User: How can an antibody grip a surface where long, basic side chains lie among hydrophobic patches and exposed backbone? The target is the large ribosomal subunit protein eL33 from the TACK group, and the binder is an Fv.

Target sequence: MAMVVGKVLSFRLGLNRRYPKELLVKLGERESDVAKLVGKEVVVEDSHGNKYVGKVLKPHGKSGVAVVRFRKDLPGHVIGLDVKVLD

Starting Fv: VH: EVQLVESGGGLVQPGGSLRLSCAASGFTADYSFVHWVRQAPGKGLEWVASILIQVGETSYADSVKGRFTISADTSKNTAYLQMNSLRAEDTAVYYCARSTINLGGSSSGGLLMKYWGQGTLVTVSS VL: DIQMTQSPSSLSASVGDRVTITCRASQSIYNALAWYQQKPGKAPKLLIYSASTLQSGVPSRFSGSRSGTDFTLTISSLQPEDFATYYCQQYNYGFTFGQGTKVEIK

The two are predicted to dock like this:
């Protein structure tokens, strides 16, 4: 099903920020790894069985981090969870 | 084996400045938040600021925005809190705390204040 | 800002008692809630995160639960070393700590 596993790192523009649906997600080692994934859907599942669906928007910096926009506001406990990139 | 050591606290007059440091040793993580949390004498805990040190994303409590700046030097495994325009209500023990985020596992604990230093006292008084 | 209202502010209990501490969030924080233990003169220690997940190395007598915006820390059989102040903390939007609950062994 999902072939790429990433990691939720932070909310975009801070932890008490205006973008509660946008996260910084580690998706590769360099910017070009992220560029290949722009537009793809992602899923985060927490330990309570909740699933959060989002889409890769753009690279963030040079080290394989992406801005990912989710359909709903995400809770703070998603930071550190795996992210699965869907085909 | 993980140790966090705060330094830089002391007595300062209102309007003054101090720079706090949080040095880590024995710490291994792919990504880490550093948080500053303060505790006024006899009072509870208050979050001050955070940085995701490998990325540079910063966050601040409203009470300190514009006056405090968090930064990090990853080569020294050290974070800093520059405190300007200090007020009497900033008097507190300042703790640093750190989270871990590792690429080899999934955990809902990536923001958590898992490791704490011993604290450093800042007294703002005339 | 999210307020965390913690109760009681203090309690006394005997060794072996079941102790319950509650926190109420002023708005939904989902499961983004942690519990910390702080002993006098020491930094806080993480006990529970994600409302109910026990941190590694924490005794199984500690547990956490959630009902809506109400969160509970339970100590199933209080031990002498559990004398401390306990704080809840939300981490959904920034961080907010409850005011603390002092547990005295009696």

Reply: It has to cover the nonpolar surface while giving buried polar groups hydrogen-bond partners. All structures and outcomes here are computed and would need experiments to confirm them. Numbering is sequential along each chain. Binder residues carry VH or VL, and unprefixed residues are the target's. The parent sequence is the best design so far.

User: What does VH L52G do?

Reply: It is predicted to weaken binding. The CDR-H2 leucine rests against L9, whereas glycine makes no lasting contact, probably leaving that hydrophobic patch uncovered. VH S106 also loses its hold on D82.

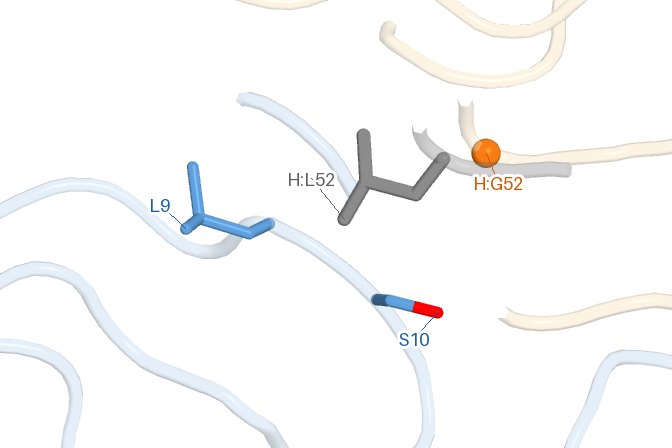
VH L52G near L9 and S10, with the old side chain gray, the new one orange and target residues blue. Throughout, dashed lines are the polar contacts of just the one model drawn; the text follows the consensus of the predictions, so the two can differ.

User: And VH G105S, in CDR-H3?

Reply: This variant scores above the parent sequence and replaces it. Both residues hydrogen-bond to K7 through their own backbone, so the contacts don't explain the gain. Serine may make the loop less floppy.

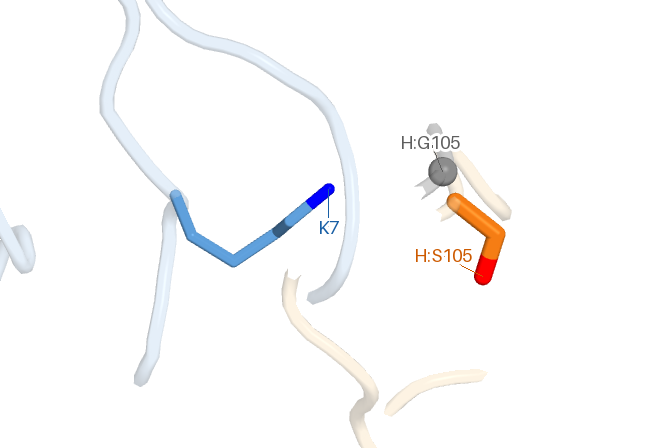
VH G105S beside K7.

User: What about VL A32V?

Reply: It is predicted to stabilize the complex and is carried forward. In CDR-L1, alanine touches only G76, while valine reaches H77 too, plausibly filling spare room against this short helix. Nearby contacts shift, with VL Y91 leaving both residues and VL N31 leaving H48.

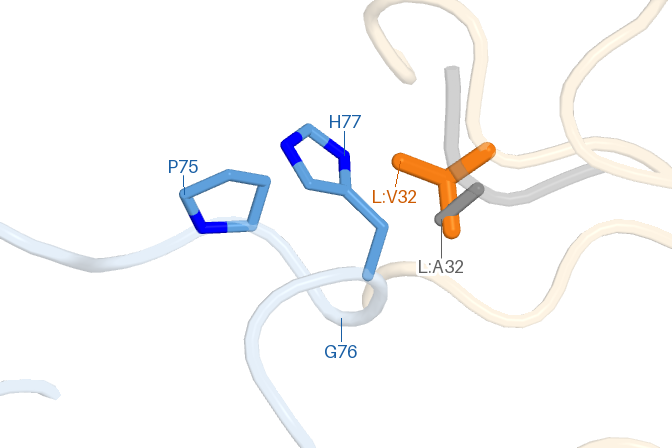
VL A32V with P75, G76 and H77.

User: Next door, VL N31G?

Reply: Predicted binding weakens. In the parent sequence, the asparagine now hydrogen-bonds to H77. Glycine has no side chain to supply that bond, which likely accounts for the decline.

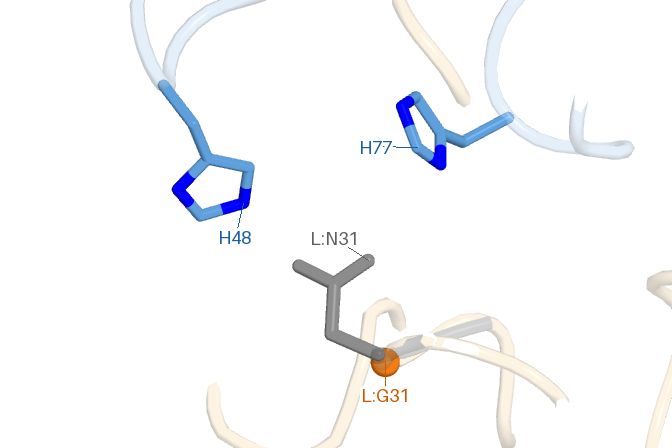
VL N31G near H48 and H77.

User: How does VH S108L+VL N31V fare?

Reply: It scores far below the parent sequence. The CDR-H3 serine lies against H77, but leucine sits on L81 instead. Valine meets H48 and gives up asparagine's hydrogen bond to H77. Two polar neighbors of that histidine go at once, so the blame cannot be divided.

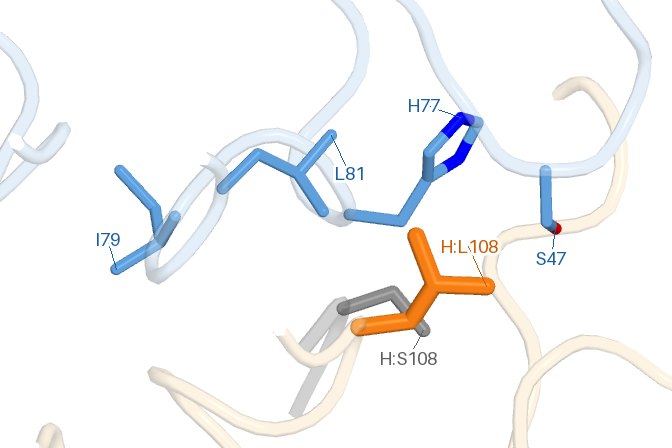
VH S108L with S47, H77, I79 and L81.

User: What happens with VH S106Y?

Reply: It is predicted to destabilize the complex severely. This CDR-H3 serine nestles against D82 and hydrogen-bonds to its backbone. Tyrosine loses both interactions and only grazes K7 and S47. Its hydroxyl, at the end of a bulky ring, probably cannot reach the same spot.

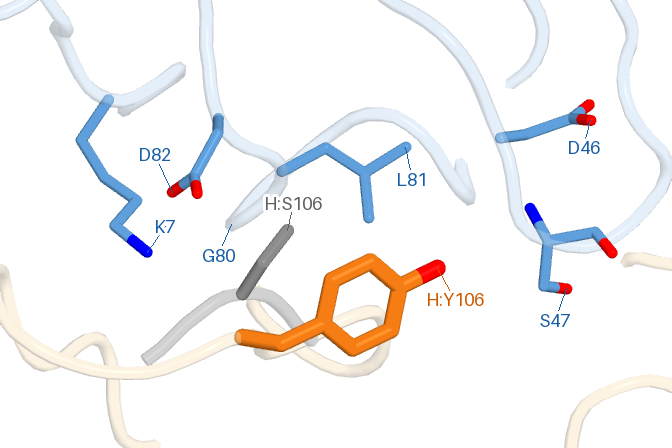
VH S106Y among K7, S47, L81 and D82.

User: How about VH L52M?

Reply: The variant scores below the parent sequence. Methionine touches L9 just as leucine does, so the contacts offer no explanation. Branched leucine may fit more snugly, with less flexibility to lose on binding.

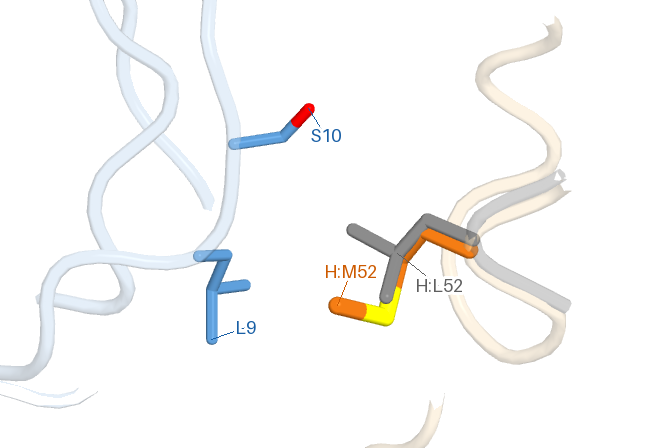
VH L52M beside L9 and S10.

User: And VH S105R+VH L111A?

Reply: Together they are predicted to weaken binding. Arginine keeps the backbone bond to K7 but brings positive charge near that lysine. Further along CDR-H3, leucine touches L15, G76 and I79, and alanine retains only I79. Either substitution could contribute.

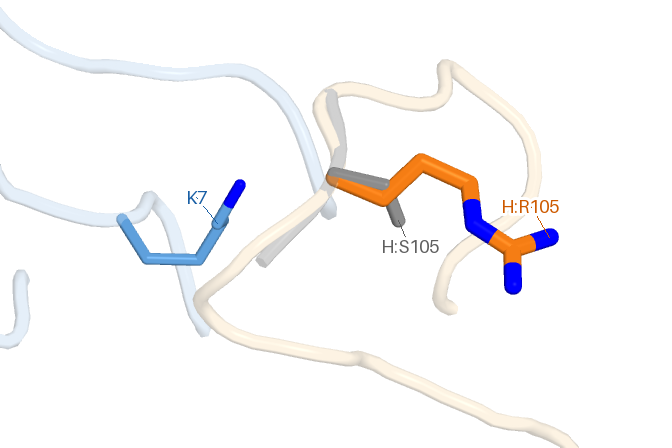
VH S105R next to K7.

User: What does VH E57L change?

Reply: It is predicted to destabilize the complex markedly. The CDR-H2 glutamate hydrogen-bonds to the backbone of L13 and G14 while lying against L13 and L24. Leucine merely brushes S10, F11, L13 and L24. Despite the hydrophobic neighbors, the exposed loop backbone seems to need a polar partner.

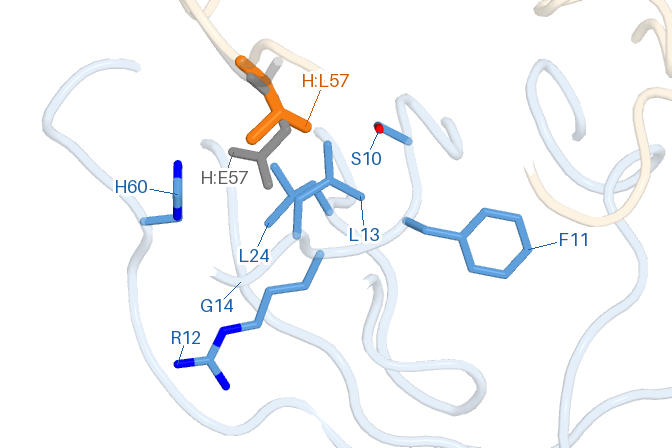
VH E57L near S10, F11, L13, G14 and L24.

User: What about VH Y31R, in CDR-H1?

Reply: It scores far below the parent sequence. Tyrosine lies across L9 and K26 and hydrogen-bonds to the lysine. With arginine, no reliable binding arrangement emerges, so its contacts are unknown. Losing the ring and placing a positive charge by K26 are both plausible causes.

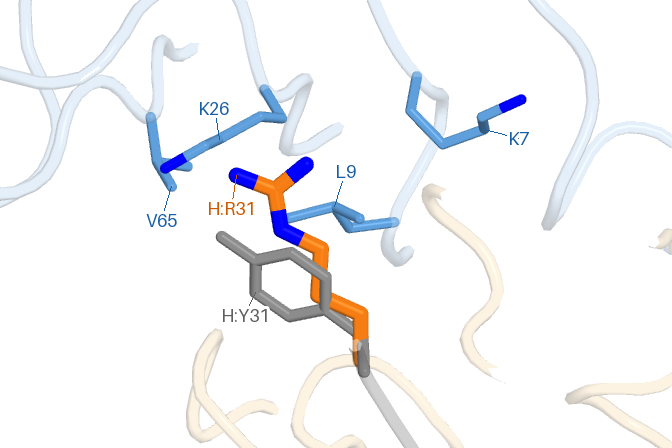
VH Y31R laid onto the parent sequence's pose, with K7, L9, K26 and V65.

User: And VH G110E?

Reply: Predicted binding weakens sharply. This CDR-H3 glycine forms a backbone-to-backbone hydrogen bond with I79, while glutamate hardly reaches that residue. A salt bridge appears between VL D1 and R18, yet fails to compensate. The close approach to I79 may leave no room for a large, charged side chain.

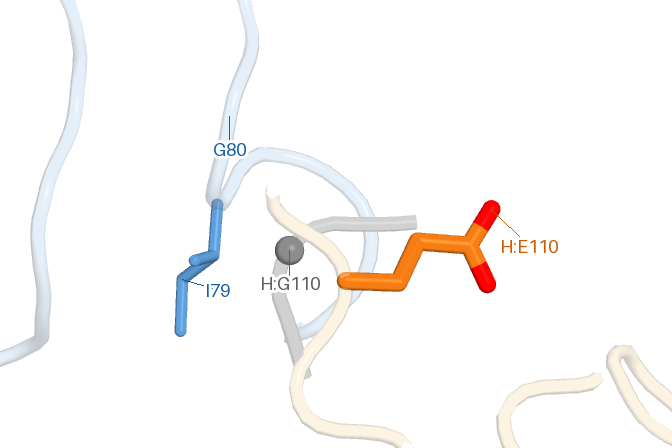
VH G110E beside I79 and G80.

User: How does VH L103S+VL F95N compare?

Reply: The pair is predicted to destabilize the complex greatly. The CDR-H3 leucine lies against K7 and K26, presumably along their hydrocarbon stems, and serine only skims K7. In CDR-L3, phenylalanine covers L15, but asparagine finds no steady partner. Two hydrophobic contacts disappear together, and their separate costs are unknown.

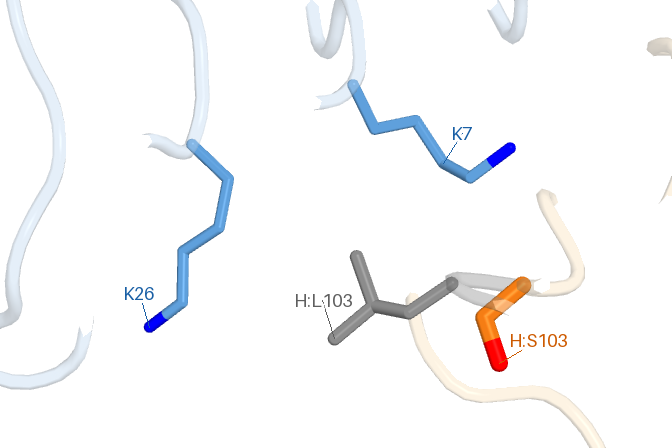
VH L103S with K7 and K26.

User: What about VH S107V+VH L111N?

Reply: This pair is predicted to strengthen binding, and the variant becomes the parent sequence. Valine keeps serine's backbone bond to G80, though not the one to L81. Asparagine retains only I79 of leucine's three partners. Meanwhile, VH S108 gains a hydrogen bond to the H77 backbone, and VH G109 gains a backbone bond with I79.

CDR-H3 may be settling into a better fit, but neither substitution can be credited alone. VH S59 loses contacts with G14 and L15, as in several lower-scoring variants, so that loss is a poor guide to outcome.

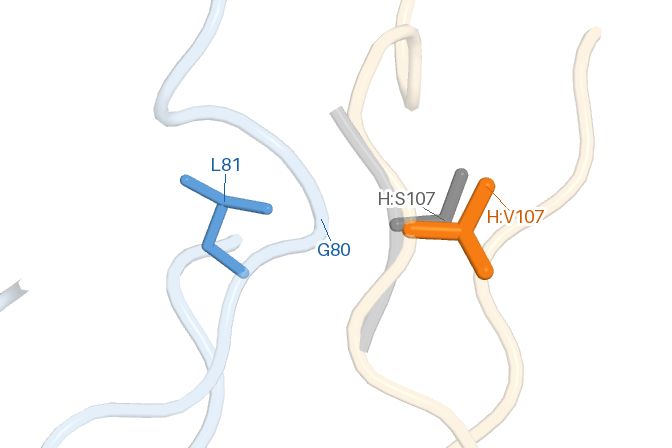
VH S107V beside G80 and L81.

User: What does VL Y30H do?

Reply: Predicted binding is essentially unchanged, and tyrosine stays. Either ring rests on P75 from CDR-L1, which suggests that a flat face against the proline is enough.

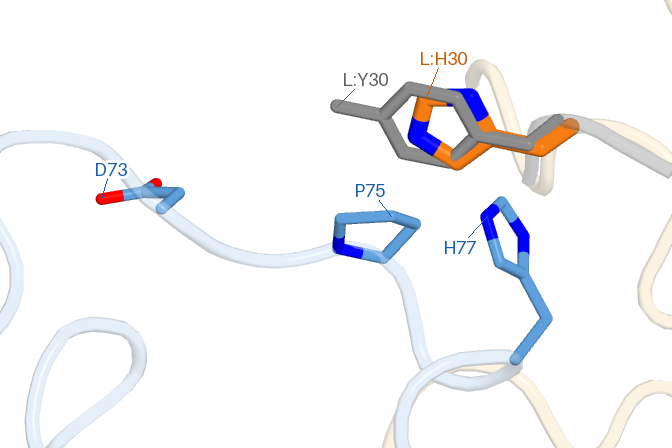
VL Y30H near D73, P75 and H77.

User: And VL Y93F?

Reply: It scores about level with the parent sequence, which is kept. The CDR-L3 tyrosine contacts F11, R18 and P20 and hydrogen-bonds to the Y19 backbone. Phenylalanine keeps those three contacts and trades the bond for packing against Y19. The hydroxyl therefore looks dispensable.

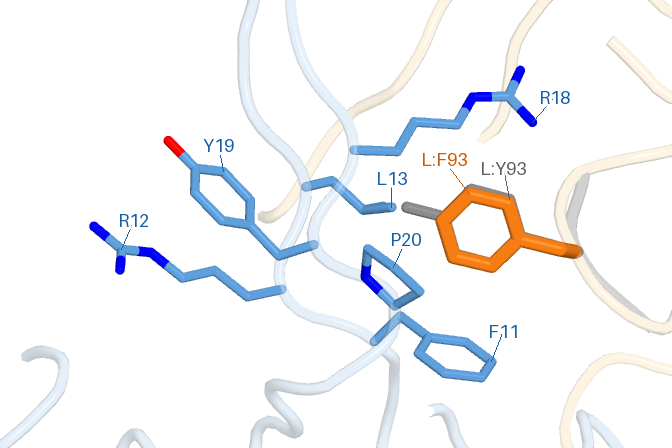
VL Y93F among F11, R18, Y19 and P20.

User: How about VH Y31W?

Reply: It is predicted to weaken binding. Tryptophan still covers L9 and K26 and adds V65, but the hydrogen bond to K26 is gone, and VL Y93 slips off P20. The extra ring surface apparently cannot make up for tyrosine's hydroxyl.

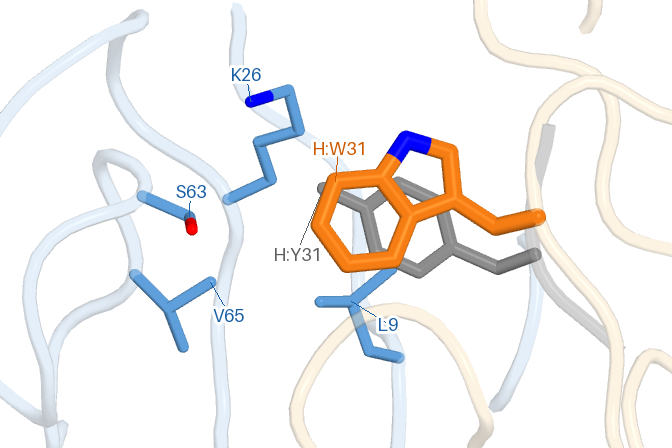
VH Y31W with L9, K26, S63 and V65.

User: What happens with VH Y31Q+VH I101Y?

Reply: The variant scores far below the parent sequence. The original tyrosine covers L9 and K26, and the CDR-H3 isoleucine sits on K7 and L9. After both substitutions, the prediction yields no trustworthy pose. Glutamine removes a ring and the new tyrosine may crowd the same patch, but their effects cannot be separated.

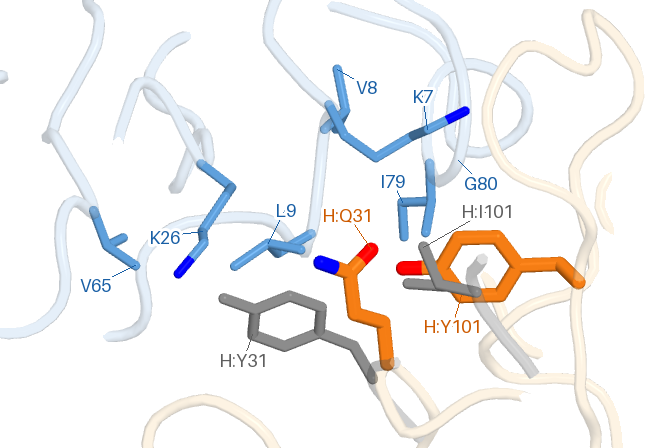
VH Y31Q+VH I101Y near K7, L9, K26 and V65.

User: Which design is best overall?

Reply: The one carrying VH G105S+VH S107V+VH L111N+VL A32V. It scores far above the starting Fv, and its interface is predicted with confidence.

Final sequence: VH: EVQLVESGGGLVQPGGSLRLSCAASGFTADYSFVHWVRQAPGKGLEWVASILIQVGETSYADSVKGRFTISADTSKNTAYLQMNSLRAEDTAVYYCARSTINLGSSVSGGNLMKYWGQGTLVTVSS VL: DIQMTQSPSSLSASVGDRVTITCRASQSIYNVLAWYQQKPGKAPKLLIYSASTLQSGVPSRFSGSRSGTDFTLTISSLQPEDFATYYCQQYNYGFTFGQGTKVEIK

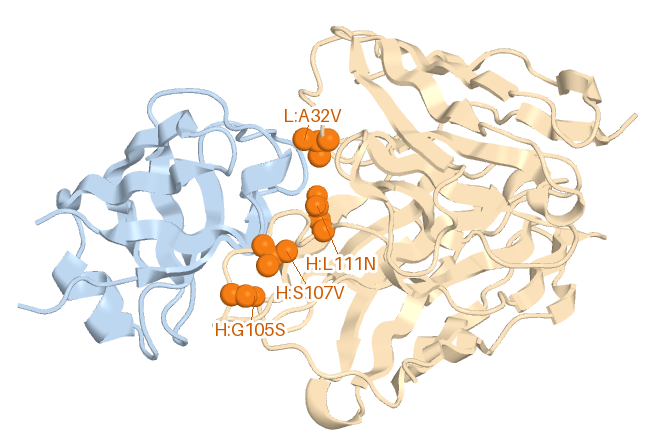
The whole final complex, with the target pale blue, the binder pale orange and side chains that differ from the start as orange spheres.

User: So what does this target want from a binder?

Reply: The predictions favor hydrophobic cover over K7, L9 and K26. That means tyrosine at VH 31, supplying both ring and hydroxyl, and leucine at VH 52. VH I101 and VH L103 complete the patch, though each is changed only alongside another substitution.

Exposed target backbone is best met by hydrogen-bond partners: VH E57 at L13, VH S106 at D82, and the CDR-H3 main chain at I79 and G80. In that loop, the predictions favor serine at VH 105, glycine at VH 110, and VH V107 with VH N111 as a pair.

Around H77, they favor polar VL N31 beside compact, nonpolar VL V32. The rings at VL 30 and VL 93 are more forgiving, accepting histidine and phenylalanine respectively.

They argue against large side chains at VH 106 and VH 110, against swapping hydrogen-bonding side chains for purely hydrophobic ones at VH 57 and around H77, and against arginine in place of the tyrosine beside K26.